Replacements in a minibinder against a PemK/MazF toxin

The binder covered a patch of strands and loops, rich in arginine and lysine, on a type II toxin-antitoxin PemK/MazF family toxin from Enterococcaceae. All structures and effects on binding described here were computed, and none was measured.

Target sequence: MSNRDLIGQIKTSRFPYYNSKKGKMDFKSRPILIIGVEKEVGPCDLTILPVSSITNQKNIIFDYDIKLDINKYPLLSLKNTSYCRTSKVSTVSSHEVGVRTICNLKNTYPDIYKAINDAYEMYQNTLF

Starting binder, 75 residues: MEELIREMKKFFGDEEDYRDFAAFIRKYGIDGVTLEVEPLGADDYLVTLTSLDGSATTYFSIYKKDFEEFLRRLR

Each mutant was compared with the parent sequence, meaning the best design up to that point.

The first mutant was p.Asp17Gln/p.Gly41Val/p.Tyr59Trp/p.Tyr63Phe. Binder Asp17 had formed salt bridges with target Arg30 and Lys79, and Gly41 had grazed target His95 and Glu96. Tyr59 had packed against target Pro31, Lys79 and Ile102, while Tyr63 had hydrogen-bonded to target Asp26. The mutant was a poorer predicted binder, with no reliable placement. Losing a charge and a hydroxyl may have contributed.

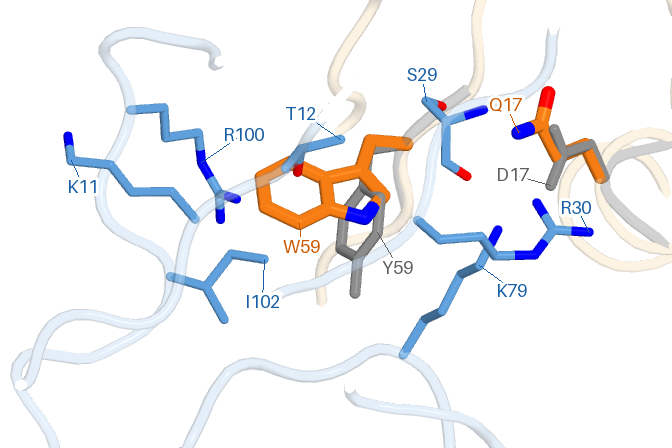
Binder p.Tyr59Trp/p.Asp17Gln overlaid on the parent pose near target Arg30, Lys79 and Ile102, with old side chains gray, new ones orange and target residues blue. Dashes in these pictures mark polar contacts in a single prediction; the text counts only contacts that most of the models share.

In p.Glu3Arg/p.Gly13Asp/p.Glu36Thr/p.Tyr59Glu, neither glutamate had held a steady contact, Gly13 had made a backbone hydrogen bond to target Tyr17, and Tyr59 had lain against target Pro31. This scored below the parent sequence, and its position was uncertain. Glutamate was probably a poor substitute for a ring among nonpolar neighbors.

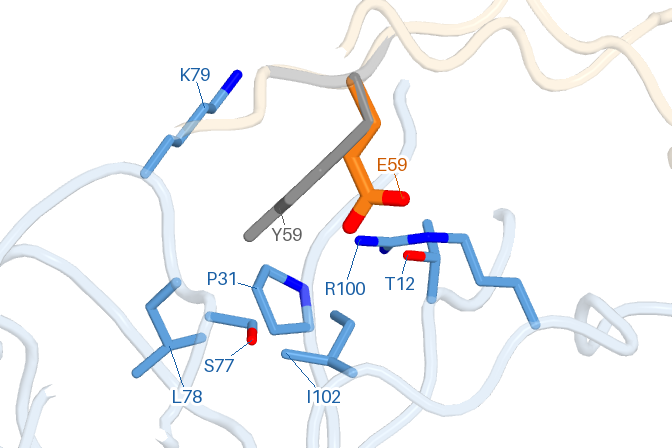
Binder p.Tyr59Glu overlaid on the parent pose near target Pro31, Lys79 and Ile102.

The set p.Glu16Leu/p.Leu46Phe/p.Ser61Val/p.Tyr63His altered binder residues that had contacted target Arg30, Thr12, Ser29 and Asp26, respectively. It was predicted to impair binding. No dependable complex emerged, so the lost charge could not be separated from the added bulk.

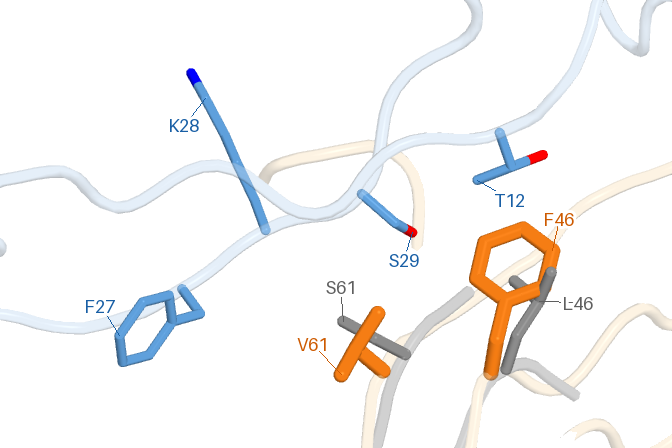
Binder p.Leu46Phe/p.Ser61Val overlaid on the parent pose near target Thr12 and Ser29.

With p.Gly13Asn/p.Asp44Met, the loop glycine bonded to target Tyr17 was replaced, along with a strand aspartate paired with target Arg14. The result was a far better predicted binder and became the parent sequence. Asn13 kept the backbone bond and added hydrogen bonds to target Lys22 and the backbone of target Phe27. Met44 packed against target Arg14, Phe27 and Lys28. The new amide and flexible nonpolar chain apparently outweighed lost salt bridges, including those from binder Asp14, Glu16 and Asp17 to target Arg30, although neither replacement was tested alone.

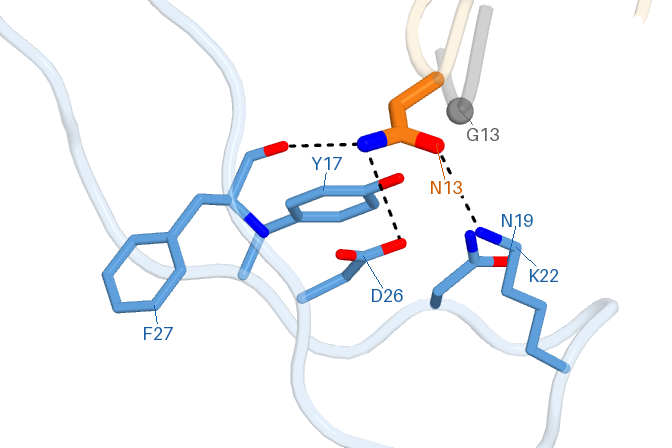
Binder p.Gly13Asn beside target Tyr17, Lys22 and Phe27.

Next came p.Ala23Arg/p.Glu38Asp/p.Thr57Ile/p.Ser61Gly. Binder Ala23 had lacked a steady partner, Glu38 had hydrogen-bonded to the backbone of target Val99 and Arg100, Thr57 had brushed target Arg100, and Ser61 had bonded to target Ser29. By the model, this mutant was more likely to bind, and all four replacements were carried forward. Asp38 rested on target Val99, Gly61 bonded to target Ser29 through its backbone, and Arg23 and Ile57 lightly touched the target loop spanning Ser77 to Asn80. Binder Asp14 regained target Arg30, so the benefit may have been indirect.

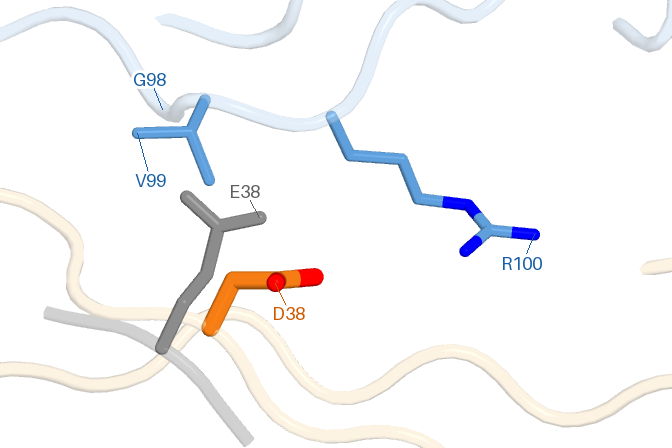
Binder p.Glu38Asp beside target Gly98, Val99 and Arg100.

In p.Lys9Phe/p.Ile57Thr/p.Thr58Phe/p.Tyr59Phe, binder Lys9 had sat near the like charge of target Lys21. Ile57 had skimmed target Lys79, Thr58 had packed against it, and Tyr59 had both packed and hydrogen-bonded there. The mutant scored far below the parent sequence. Phe58 still touched target Lys79, but Phe59 lay against target Arg100 and Ile102 without those hydrogen bonds. Losing this anchor plausibly cost more than removing the repulsion gained.

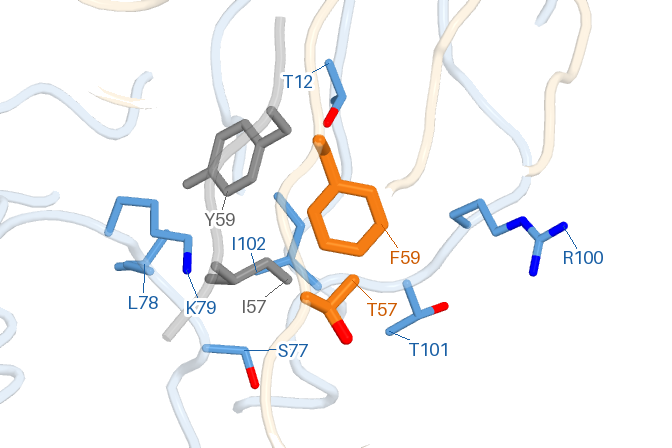
Binder p.Tyr59Phe/p.Ile57Thr near target Lys79, Arg100 and Ile102.

The mutant p.Glu16Gln/p.Glu36Trp/p.Tyr59Glu changed glutamates by then paired with target Arg30 and Arg100, respectively, plus the tyrosine on target Pro31, Leu78 and Lys79. It was less likely to bind, by the model. Gln16 only grazed its arginine, and Trp36 had no stable partner. Glu59 bridged to target Arg100 and hydrogen-bonded to target Thr12, which seemingly could not repay the lost ring packing and original charge pairs.

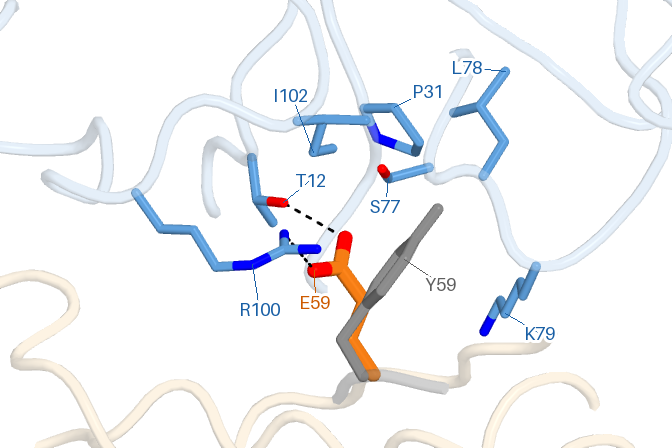
Binder p.Tyr59Glu among target Thr12, Pro31, Lys79 and Arg100.

For p.Glu36Ala/p.Thr58Ile, the old side chains had formed a salt bridge with target Arg100 and packed against target Lys79, respectively. The pair was predicted to impair binding greatly. Ile58 kept its packing, but Ala36 hardly reached the arginine, and binder Tyr59 lost target Leu78. The missing carboxylate was a reasonable suspect, though position 58 could have shared the blame.

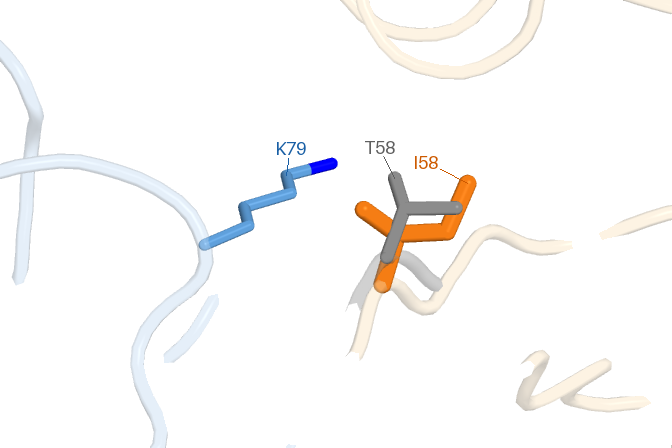
Binder p.Thr58Ile beside target Lys79.

In p.Leu46Phe/p.Tyr63Lys, the leucine had rested on target Thr12 and the tyrosine had bonded to target Asp26. A poorer predicted binder resulted, even though Phe46 also reached target Arg100 and Lys63 made a salt bridge with target Asp26. Binder Tyr59 lost its packing on target Pro31, so the larger ring at 46 may have disturbed the neighboring strand.

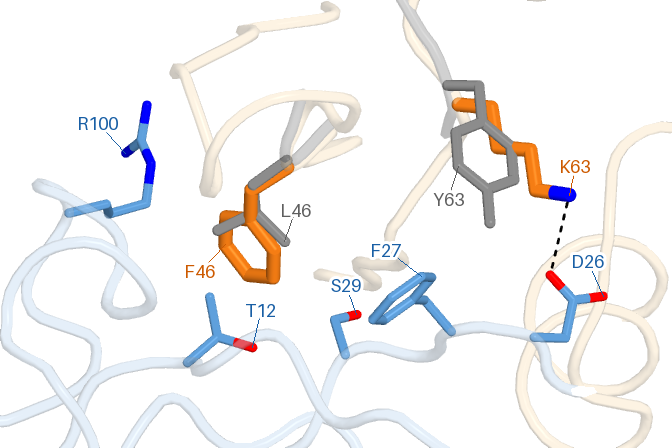
Binder p.Leu46Phe/p.Tyr63Lys near target Thr12, Asp26 and Arg100.

Then came p.Lys9Ser/p.Asn13Ala/p.Glu16Leu/p.Arg23Asp. Binder Lys9 and Arg23 had lain near target Lys21 and Asn80, respectively. Asn13 had engaged target Tyr17, Asp26 and Phe27, and Glu16 had bonded to target Arg30 and Ser53. The mutant scored well below the parent sequence and could not be placed with confidence. Alanine and leucine side chains cannot hydrogen-bond, which probably mattered at these polar sites.

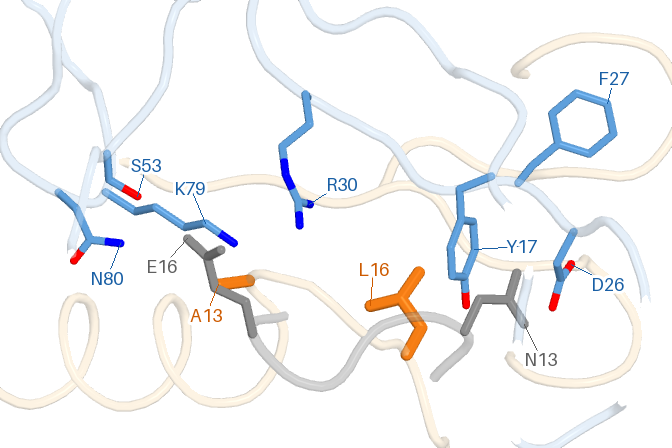
Binder p.Asn13Ala/p.Glu16Leu overlaid on the parent pose near target Tyr17, Phe27, Arg30 and Ser53.

The pair p.Phe60Trp/p.Tyr63Phe enlarged a ring that had brushed target Ser29 and removed the hydroxyl from the tyrosine bonded to target Asp26. The model made this mutant much less likely to bind. Trp60 gained no contact, and Phe63 merely skimmed target Asp26 and Phe27. The lost hydrogen bond was a likely cause, although tryptophan might also have strained the binder's fold.

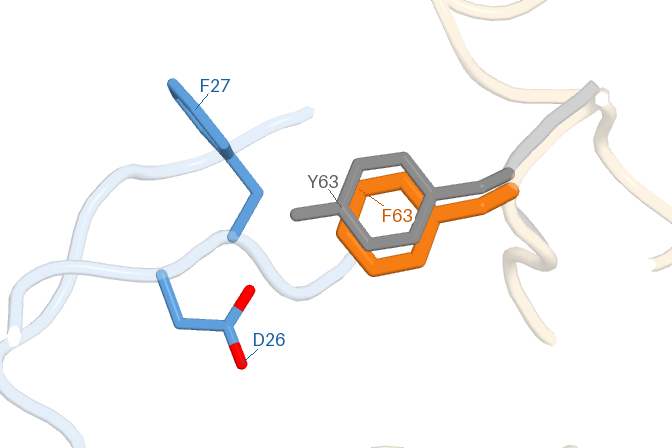
Binder p.Tyr63Phe beside target Asp26 and Phe27.

In p.Glu16Arg/p.Asp20Ser, both acids belonged to the binder's second helix. Glu16 had paired with target Arg30, and Asp20 with target Lys79 while also bonding to target Asn80. This was a much poorer predicted binder. Arg16 kept a hydrogen bond to target Ser53, but both salt bridges disappeared. Making this helix more positive presumably suited the basic surface badly.

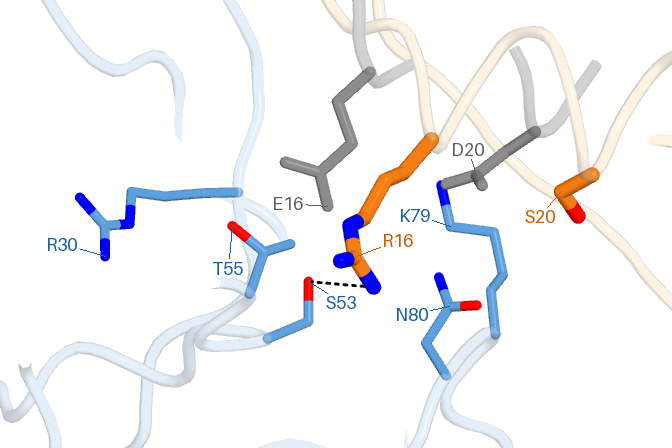
Binder p.Glu16Arg/p.Asp20Ser near target Arg30, Ser53, Lys79 and Asn80.

The mutant p.Asn13Gln/p.Asp17Thr/p.Tyr59Arg replaced the amide bonded to target Phe27, the acid bridging target Arg30 and Lys79, and the ring against target Pro31. It was predicted to impair binding severely, and the pose was unreliable. Removing an acid while adding arginine near target Lys79 and Arg100 may have been electrostatically costly.

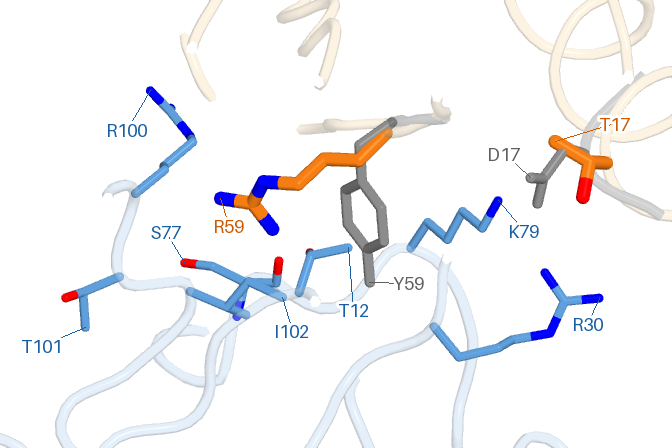
Binder p.Tyr59Arg/p.Asp17Thr overlaid on the parent pose near target Arg30, Lys79 and Arg100.

With p.Glu16Asp/p.Asp17Tyr, both old residues had formed salt bridges to target Arg30, and Asp17 had also paired with target Lys79. The mutant scored far below the parent sequence. Asp16 bonded to target Asn80 instead, Tyr17 of the binder simply packed on target Lys79, and binder Asn13 lost its bond to target Tyr17. This suggested that reach mattered as well as charge.

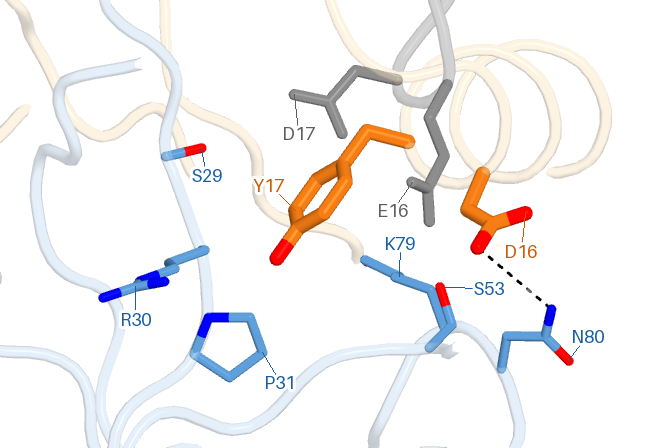
Binder p.Asp17Tyr/p.Glu16Asp near target Arg30, Lys79 and Asn80.

In p.Asp14Glu/p.Thr48Leu, the loop aspartate had paired with target Arg30 and the strand threonine had packed against target Arg100. By the model, the mutant was far less likely to bind. Leu48 kept its contact, but Glu14 switched to target Lys28, and binder Glu16 also lost target Arg30. The longer acid may have disrupted the arrangement around that arginine.

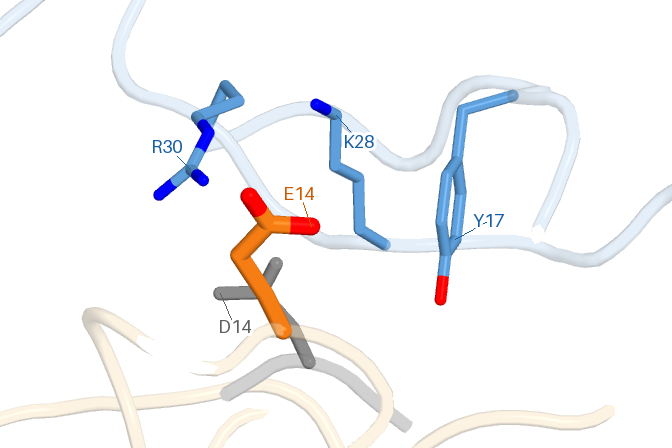
Binder p.Asp14Glu near target Lys28 and Arg30.

The set p.Pro39Ala/p.Asp43Leu/p.Phe60Tyr changed a proline grazing target Gly98 and Val99, an aspartate paired with target Arg14, and a ring skimming target Ser29. It proved a considerably poorer predicted binder. All three new residues touched the target only lightly, and binder Asp20 lost its bonds to target Lys79 and Asn80. The missing salt bridges offered a plausible explanation.

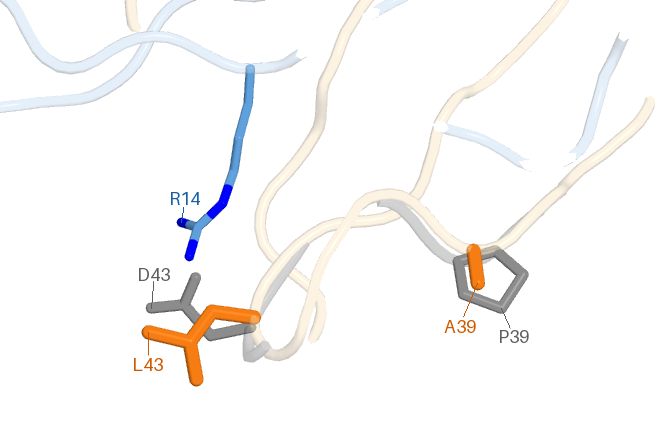
Binder p.Pro39Ala/p.Asp43Leu near target Arg14.

In p.Asp43Lys/p.Leu46Phe/p.Ile57Tyr, the old residues had respectively bridged to target Arg14, packed on target Thr12 and brushed the target loop around Leu78. The combination was predicted to impair binding sharply, leaving no trustworthy pose. Lysine probably repelled the arginine, and the added rings may have crowded the interface.

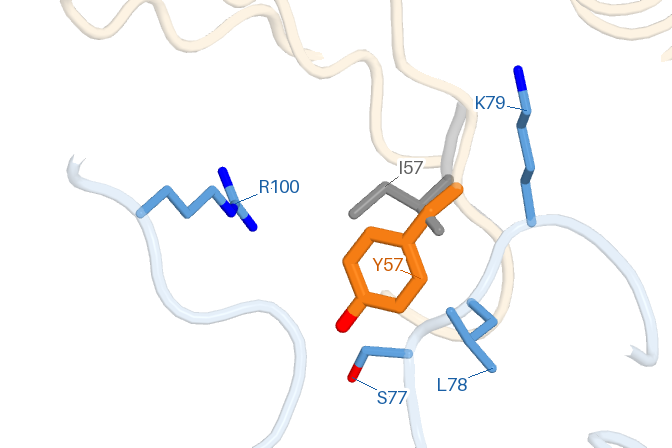
Binder p.Ile57Tyr overlaid on the parent pose near target Ser77, Leu78, Lys79 and Arg100.

For p.Leu4Lys/p.Ala42Glu/p.Leu52Asn, neither leucine had held a steady target contact, and the loop alanine had grazed target Arg14. The mutant scored above the parent sequence and replaced it. Lys4 and Asn52 stayed clear of the target, Glu42 still only grazed the arginine, and binder Leu40 lost its packing on target Ser13. These contacts did not explain the gain, though extra negative charge near target Arg14 might have helped.

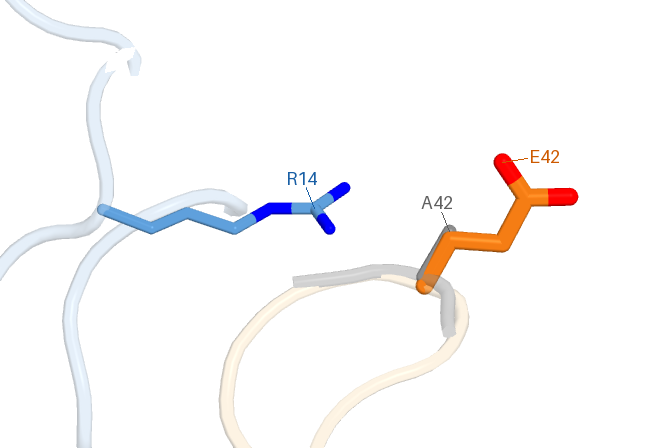
Binder p.Ala42Glu beside target Arg14.

That mutant was the best design overall, a far better predicted binder than the start, with a confidently modelled interface.

Final binder: MEEKIREMKKFFNDEEDYRDFARFIRKYGIDGVTLEVDPLGEDMYLVTLTSNDGSAITYFGIYKKDFEEFLRRLR

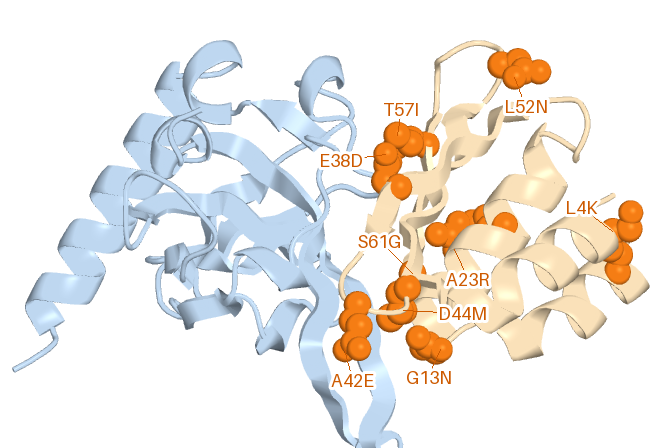
The final complex, with the target pale blue, the binder pale orange and side chains that differ from the start shown as orange spheres.

The predictions favored acidic side chains facing this target's basic residues: binder Asp14, Glu16 and Asp17 toward target Arg30, Asp17 and Asp20 toward target Lys79, Glu36 toward target Arg100, and Asp43 toward target Arg14. Salt bridges were not everything, since the largest predicted gain gave some up while introducing an amide at binder position 13 and a methionine at 44, both contacting target Phe27.

On the binder's strands, the model favored Tyr59 for packing and hydrogen bonding around target Pro31, Leu78 and Lys79, Tyr63 for bonding to target Asp26, and Leu46 against target Thr12. Binder Gly61 needed only its backbone to bond to target Ser29. The predictions argued against neutralizing or reversing the acids above, changing the lengths of those facing target Arg30, replacing either of these tyrosines, or adding bulk at binder positions 46, 58 and 60. Because replacements always came in groups, each single-position preference remained an inference.